Designing a nanobody against a putative pterin-4-alpha-carbinolamine dehydratase

The target is a putative pterin-4-alpha-carbinolamine dehydratase from a Nitrososphaerota archaeon.

Target sequence, possibly a single domain: MSVVKLLTKAKIESELKELDGWKLDRDFITKTFEFKTFMAGIRFVNDVAQIAEEEEHHPDIHIRYTTIRLSIQTHSEGGVTEWDIGLARRIENFLHQNPVTMR

Starting nanobody, numbered sequentially along the chain: QVQLQESGGGLEQAGDSLRLSCAASGLTVDLNHMGWFRQAPGKEREFVAYIASGSGSTYYTNSVKGRFTISRDNAKNTVYLQMNSLKPEDTAVYYCARPTPLTLKNANDPFAYWGQGTQVTVSS

Folding the sequences together gives this model.
Amino acid sequence: MSVVKLLTKAKIESELKELDGWKLDRDFITKTFEFKTFMAGIRFVNDVAQIAEEEEHHPDIHIRYTTIRLSIQTHSEGGVTEWDIGLARRIENFLHQNPVTMR
Amino acid sequence: QVQLQESGGGLEQAGDSLRLSCAASGLTVDLNHMGWFRQAPGKEREFVAYIASGSGSTYYTNSVKGRFTISRDNAKNTVYLQMNSLKPEDTAVYYCARPTPLTLKNANDPFAYWGQGTQVTVSS
Repeated sequence: MSVVKLLTKAKIESELKELDGWKLDRDFITKTFEFKTFMAGIRFVNDVAQIAEEEEHHPDIHIRYTTIRLSIQTHSEGGVTEWDIGLARRIENFLHQNPVTMR
Repeated sequence: QVQLQESGGGLEQAGDSLRLSCAASGLTVDLNHMGWFRQAPGKEREFVAYIASGSGSTYYTNSVKGRFTISRDNAKNTVYLQMNSLKPEDTAVYYCARPTPLTLKNANDPFAYWGQGTQVTVSS
């Protein structure tokens, strides 16, 4: 049995309404984060890495100076699942509770 | 520290209903995927049901679909498993967990957090 299922586009779009700035891009959900300093971006990357380890589910992380782009999918399924949405939600909840991280 | 406390197990007759509860502390049940697993004597622990973080979408193993319902009460930080139309094959220790994608394959996952389990026995 499979408990890791690809979500329909409609379901993904519905979930993303609650996740400001996250977009469906082909088979990934993505968001770009901007930071005032390089080190603030690096701290954010480390915080994301810790969350990903706890979820045992990891994003692609692209670092371009003070711009960080996260892209998430379930590679074994070739698309977006509840686990990808859950990781994005965990990241957003962390930022909501720790707004100083964006500085 | 995450703690998951299952309760509500017992001895039932085939066809009966039973509701299990899982009180959580150290995590917020609506921010996590939450699930129920079970282990029958001499068998591997198997997935029963989970409820997705945020959305609350539910997923079930085939043998319990239509009979079992997972739900949560965010105000009480508690997850439930309503078990209807019980069968002797449902006899097991039932565990509440915070699963990860890997938990469905490996019960020793350090991030899966497990309760102590509650026994459900269904006689014919």

All structures and changes in binding described here come from computation, and none has been measured.

1. What does the swap Asn32Tyr, in the binder's CDR1 loop, do to the starting design? Prediction: binding is improved. The asparagine only grazes target Glu55 and Arg90, whereas the tyrosine rests against Arg90, probably because a broad ring makes a good surface for an arginine side chain. Binder Leu31 also gains contact with target Arg90, and binder Leu104 with target Trp83. This design becomes the baseline, the best so far, on which the next swap is made and judged.

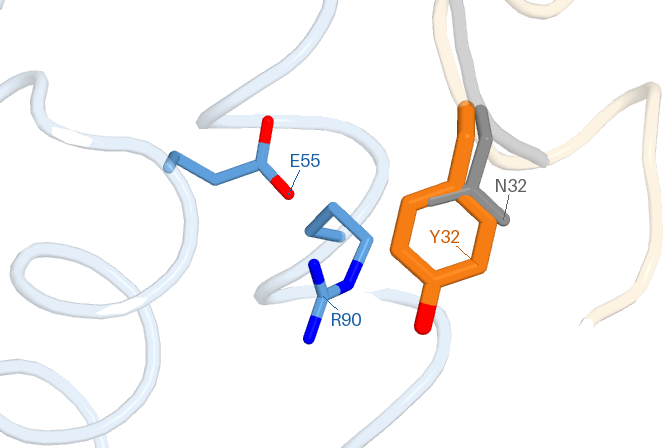
Asn32Tyr beside target Glu55 and Arg90, with the old side chain gray, the new one orange and target residues blue. The close-ups each come from a single predicted structure, whose polar contacts are dashed; the text counts only contacts that most of the models share.

2. How does Leu102Gln, in CDR3, compare with the baseline? Prediction: it comes out ahead. Both side chains lie against target Glu56, but a polar amide may be a better neighbour for that acid than a hydrocarbon is. Elsewhere, binder His33 gains a hydrogen bond to the backbone of target Glu82, which could also contribute. Gln102 is carried forward.

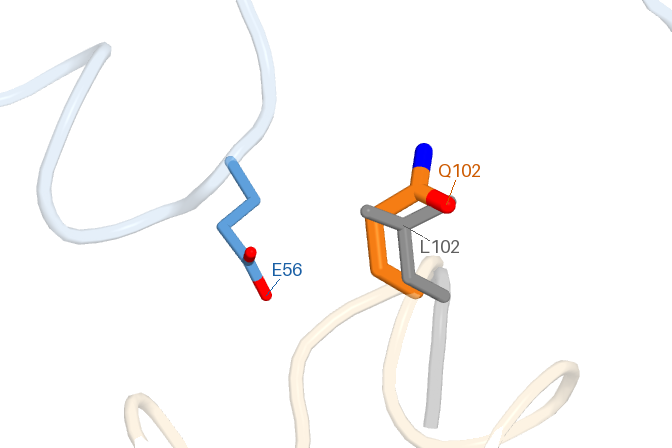
Leu102Gln next to target Glu56.

3. What happens when Leu31Asp puts an acid in CDR1? Prediction: binding is greatly reduced. The leucine nestles against target Arg89, Arg90 and Asn93, while the aspartate hardly reaches Arg90 and Asn93. A negative charge looks attractive near arginines, yet here it apparently cannot replace the packing of a larger, nonpolar side chain. Leu31 stays.

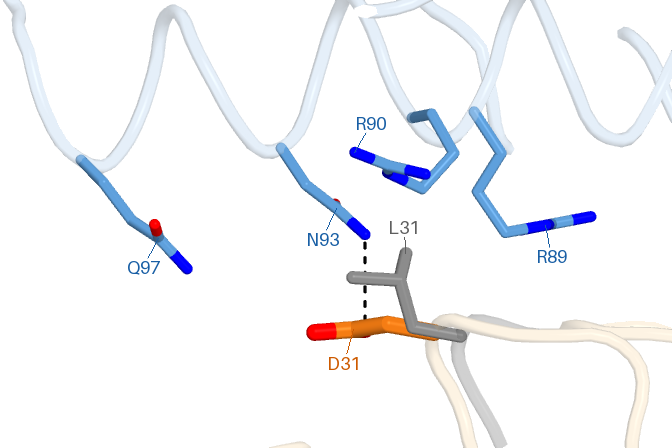
Leu31Asp with target Arg89, Arg90, Asn93 and Gln97.

4. How does the design fare with Thr100Lys in CDR3? Prediction: it falls far behind the baseline. The threonine sits against target Glu55 and Glu56 and hydrogen-bonds to Glu56. The lysine forms a salt bridge with Glu56 but gives up Glu55, and binder Gln102 loses its own contact with Glu56. The close fit of a short hydroxyl side chain seems worth more than a charge pair on a long, flexible one. The swap is dropped.

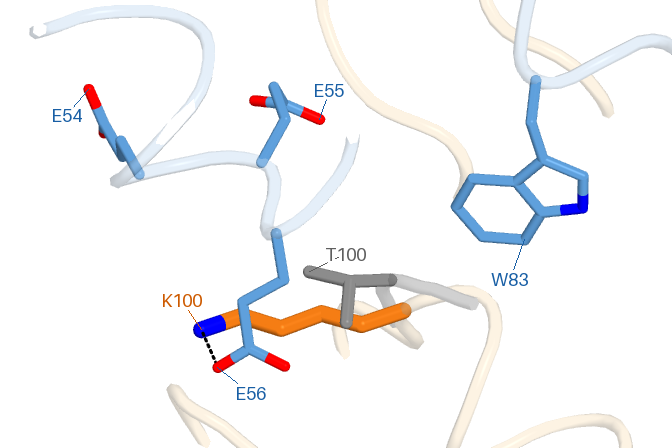
Thr100Lys among target Glu54, Glu55, Glu56 and Trp83.

5. What is the effect of Tyr32Val in CDR1? Prediction: a large reduction in binding. The tyrosine's contact with target Arg90 disappears, and the valine, probably too short, finds no lasting partner. Binder Leu31 also comes away from target Arg90 and Asn93, and binder His33 loses its hydrogen bond to target Glu82, suggesting that the tyrosine helps position its neighbours. The baseline keeps Tyr32.

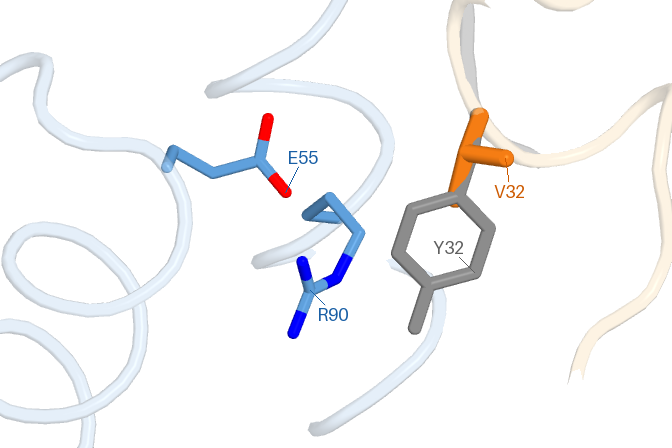
Tyr32Val near target Glu55 and Arg90.

6. What follows from Ser55Ile in CDR2? Prediction: binding is essentially unchanged. The serine hydrogen-bonds to target Glu15, and the isoleucine, which has no hydroxyl, leans on the same residue instead. The added packing may roughly offset the lost bond. The swap is not adopted.

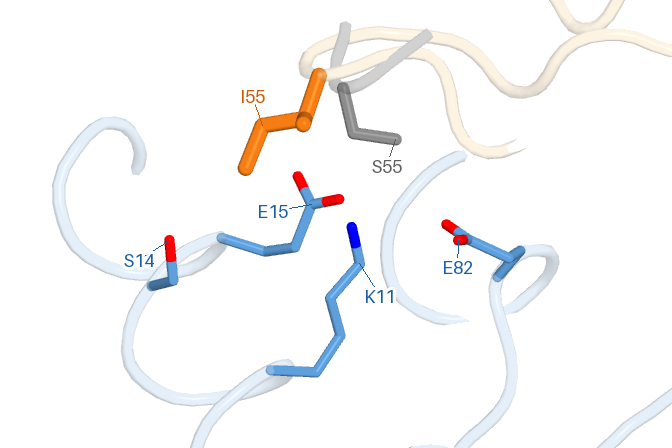
Ser55Ile with target Lys11, Ser14, Glu15 and Glu82.

7. Where does Tyr50Ser, also in CDR2, leave the design? Prediction: far behind the baseline. The tyrosine hydrogen-bonds to the backbone of target Val3 and touches target Trp83, while the serine only brushes Val3. Binder Leu104 loses both of those target residues too, although binder Phe111 gains target Glu53. Keeping a hydroxyl is apparently not enough without the ring's reach and bulk. Tyr50 is retained.

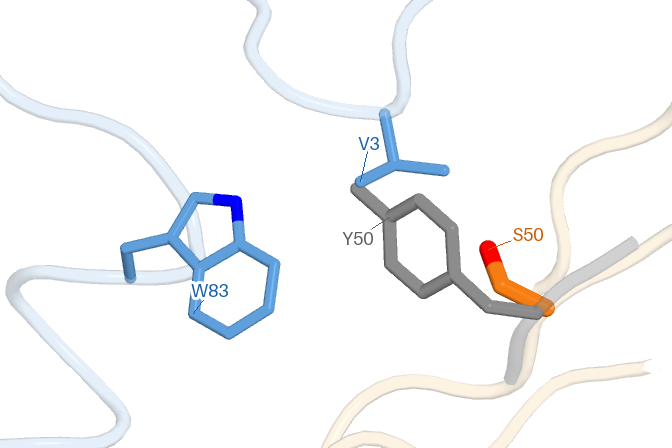
Tyr50Ser beside target Val3 and Trp83.

8. What do His33Phe in CDR1 and Ser55Arg in CDR2 do together? Prediction: the pair comes out ahead. The phenylalanine keeps the histidine's packing against target Glu82 and Trp83, without its hydrogen bond to the Glu82 backbone. The arginine trades the serine's hydrogen bond to target Glu15 for packing there, hydrogen-bonds to the side chain and backbone of target Ser14, and forms a salt bridge with target Glu18. A long, positive side chain plausibly suits this acidic stretch of helix, but neither swap is tested alone, so the credit cannot be assigned. Both enter the baseline.

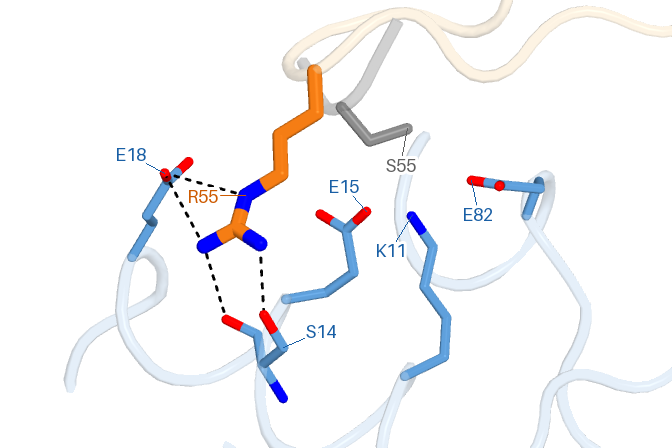
Ser55Arg with target Lys11, Ser14, Glu15, Glu18 and Glu82.

9. What comes of combining Tyr32Pro in CDR1 with Tyr59Arg in CDR2? Prediction: binding is reduced. The proline still meets target Arg90 and adds Glu55. The arginine lies against target Val3, giving up the tyrosine's hydrogen bond and packing with target Glu82. The whole binder shifts: its Val2, Leu27 and Thr28 reach target Glu54, its Leu31 leaves target Arg90 and Asn93, and its Tyr50 loses the hydrogen bond to target Val3. Either swap could drive this rearrangement, and neither is kept.

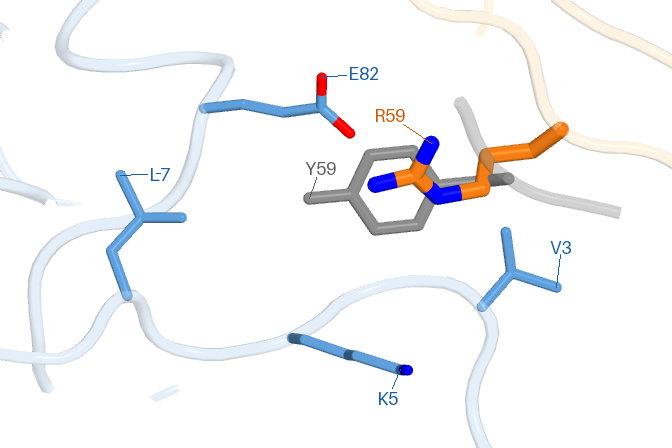
Tyr59Arg with target Val3, Lys5, Leu7 and Glu82.

10. How does Pro101Arg, in CDR3, affect the design? Prediction: binding improves on the baseline. The arginine preserves the proline's packing against target His57 and Trp83 and adds a hydrogen bond to His57. Its backbone also hydrogen-bonds to the backbone of target Glu55. Proline has a constrained backbone with no amide hydrogen, so the gain may come from the main chain as well as the side chain. Binder Phe33 and Tyr50 now touch target Val4, and binder Ser57 settles against target Glu82, while Tyr50 leaves target Val3 and binder Leu31 leaves target Arg90. Arg101 joins the baseline.

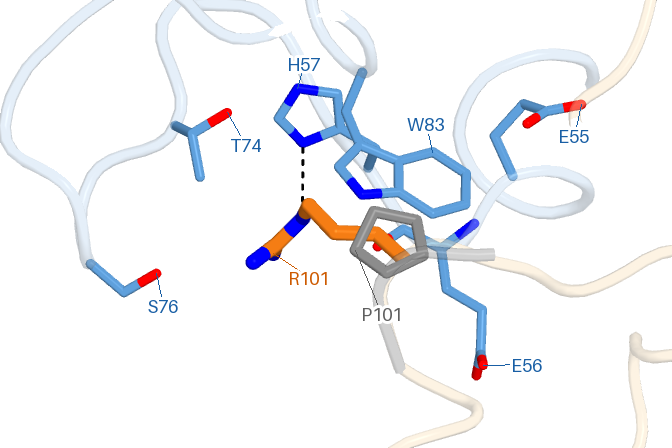
Pro101Arg among target Glu55, Glu56, His57, Thr74, Ser76 and Trp83.

11. What does adding a hydroxyl through Phe33Tyr do in CDR1? Prediction: the design comes out far behind. The phenylalanine fits against target Val4, Glu82 and Trp83, but with tyrosine the binder cannot be placed reliably on the target. The hydroxyl may be crowded or buried without a partner, though there are no dependable new contacts to confirm this. Phe33 stays.

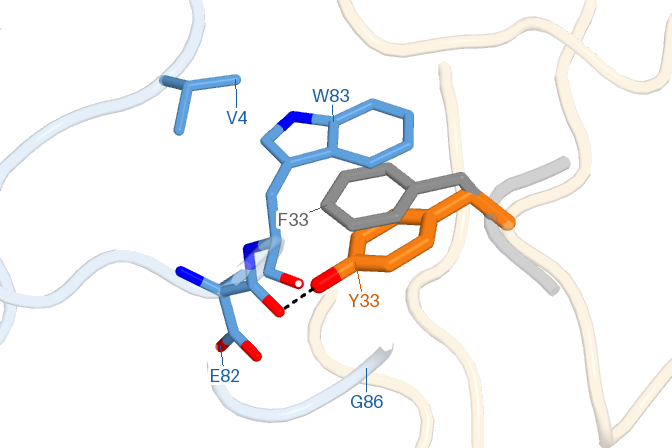
Phe33Tyr with target Val4, Glu82, Trp83 and Gly86.

12. How does Gly54Asp, in CDR2, turn out? Prediction: binding is sharply reduced. The glycine scarcely meets target Arg89, and the aspartate forms a salt bridge with it. However, binder Leu31 loses Arg89, and binder Phe33 and Tyr50 exchange target Val4 for target Gly86 and Val3, respectively. Binder Arg55 adds packing against target Glu18. The loop may need glycine's backbone freedom, or the new charge pair may disturb better contacts. The baseline keeps Gly54.

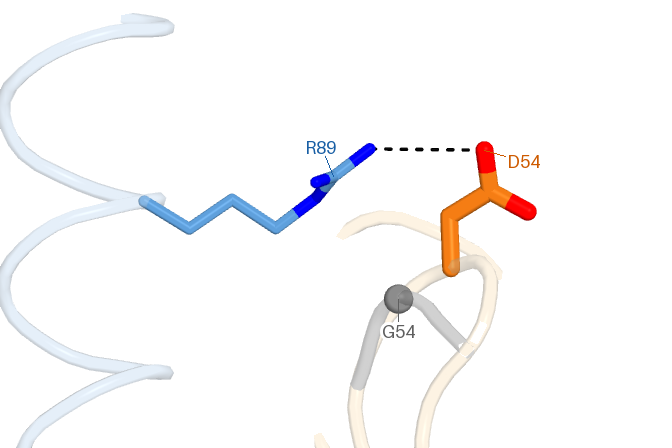
Gly54Asp next to target Arg89.

13. What happens with Arg98Gly and Leu104Asn, both in CDR3? Prediction: together they fall far behind. In the baseline, the arginine hydrogen-bonds to the backbone of target Glu54 and forms a salt bridge with target Glu55, while the leucine rests on target Val3. The variant yields no trustworthy arrangement of the complex. Losing the charge, the nonpolar contact or both could be responsible. Both swaps are discarded.

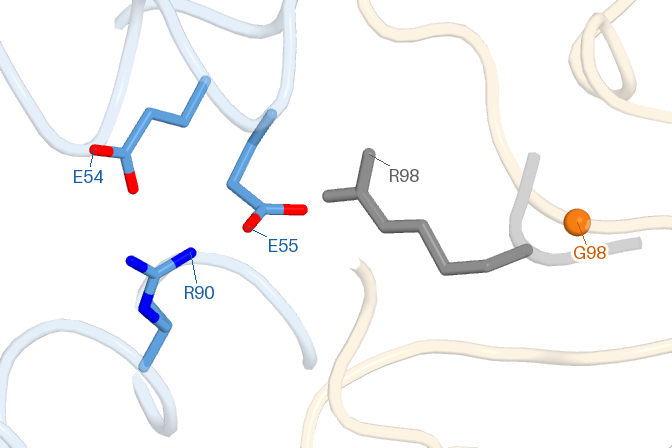
Arg98Gly near target Glu54, Glu55 and Arg90.

14. What results from the larger side chains of Tyr32Trp in CDR1 and Pro99Met in CDR3? Prediction: binding is much reduced. The tryptophan keeps target Arg90 and adds Glu54 and Glu55, and the methionine presses on target Trp83, which the proline only skims. Binder Ser57 gains a hydrogen bond to target Lys11, and binder Tyr50 moves from target Val4 to Val3. Meanwhile binder Phe33 loses Val4 and binder Leu31 loses target Arg89. Extra bulk or the loss of proline's rigidity may upset the fit, but the two swaps cannot be judged separately. Neither is carried forward.

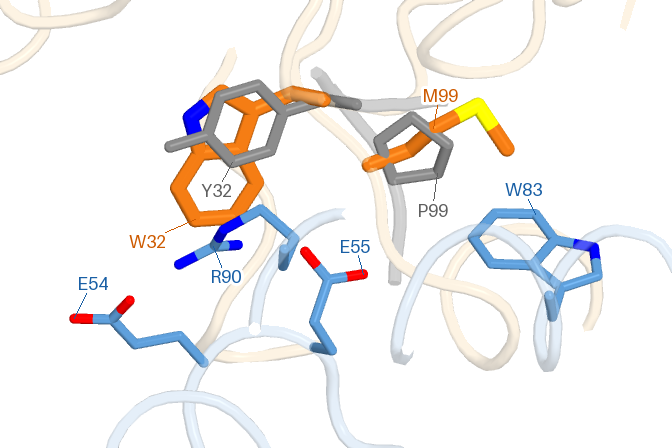
Tyr32Trp and Pro99Met with target Glu54, Glu55, Trp83 and Arg90.

15. How does Arg98Thr, on its own in CDR3, compare? Prediction: it comes out far behind the baseline. The swap removes a positive charge close to target Arg90, but also the salt bridge to target Glu55 and the hydrogen bond to the Glu54 backbone. The threonine makes no consistent contact. Binder Phe33, Tyr50 and Tyr59 all lose target Val4, with Tyr50 turning to Val3. The arginine's attractions therefore seem to outweigh its nearby repulsion, and Arg98 remains.

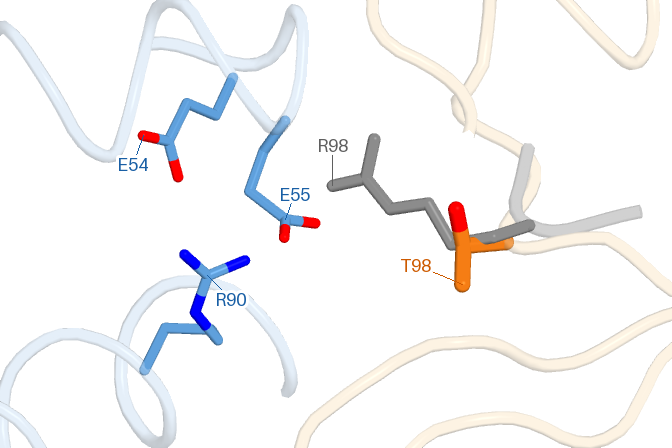
Arg98Thr beside target Glu54, Glu55 and Arg90.

16. What does Tyr59Glu do in CDR2? Prediction: binding is reduced. The tyrosine covers target Val3 and Val4, whereas the glutamate lies against target Lys5 and forms a salt bridge with it. Binder Phe33 and Tyr50 lose Val4, and binder Arg101 loses its backbone hydrogen bond to target Glu55. Renewed contacts of binder Leu31 with target Arg90 and of Tyr50 with Val3 apparently do not compensate. The ring probably supports the surrounding fit better than a charge does, and the swap is dropped.

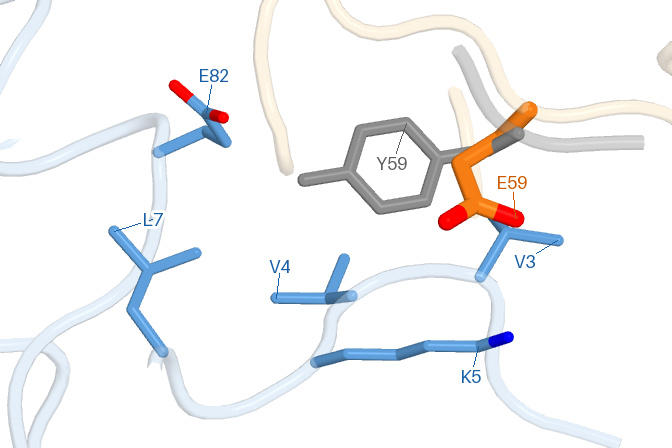
Tyr59Glu with target Val3, Val4, Lys5, Leu7 and Glu82.

The best design overall is the baseline from step 10, carrying Asn32Tyr, His33Phe, Ser55Arg, Pro101Arg and Leu102Gln. It comes out far ahead of the starting nanobody in the prediction, and its interface is modelled with confidence.

Final sequence: QVQLQESGGGLEQAGDSLRLSCAASGLTVDLYFMGWFRQAPGKEREFVAYIASGRGSTYYTNSVKGRFTISRDNAKNTVYLQMNSLKPEDTAVYYCARPTRQTLKNANDPFAYWGQGTQVTVSS

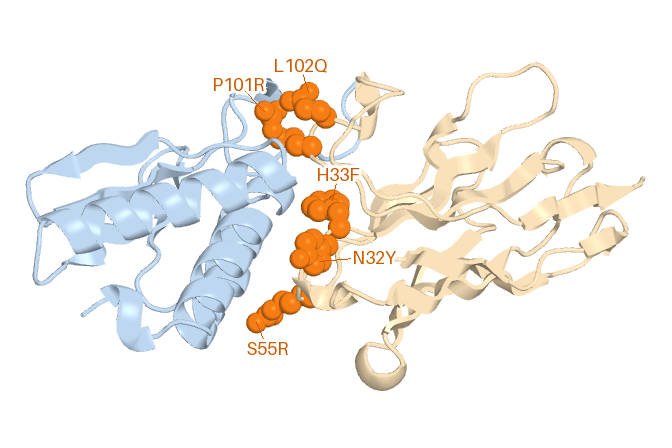
The whole final complex, with the target pale blue, the binder pale orange and the side chains that differ from the start as orange spheres.

What does this target want from a binder? Around target Val3, Val4, Glu82 and Trp83, the predictions favor aromatic side chains: binder Phe33, Tyr50 and Tyr59, accompanied by Phe47 and Leu104 on Val3. Along the target helix bearing Arg89, Arg90 and Asn93, they favor packing from binder Leu31 and Tyr32, with Ser53 hydrogen-bonding to Arg89 and glycine kept at binder position 54.

Toward the target's acidic patches, the predictions favor well-placed positive and polar groups. Target Glu54 through His57 is met by binder Arg98 and Arg101, the short hydroxyl side chain of Thr100 and the amide of Gln102. Binder Arg55 reaches target Ser14, Glu15 and Glu18, although its predicted benefit is seen only together with Phe33.

The predictions disfavor cutting binder Tyr32, Tyr50 or Arg98 down to a small side chain, and adding a hydroxyl to Phe33. They also argue against choosing swaps by charge alone: Thr100Lys, Gly54Asp and Tyr59Glu each create a salt bridge, yet each loses existing contacts and reduces predicted binding.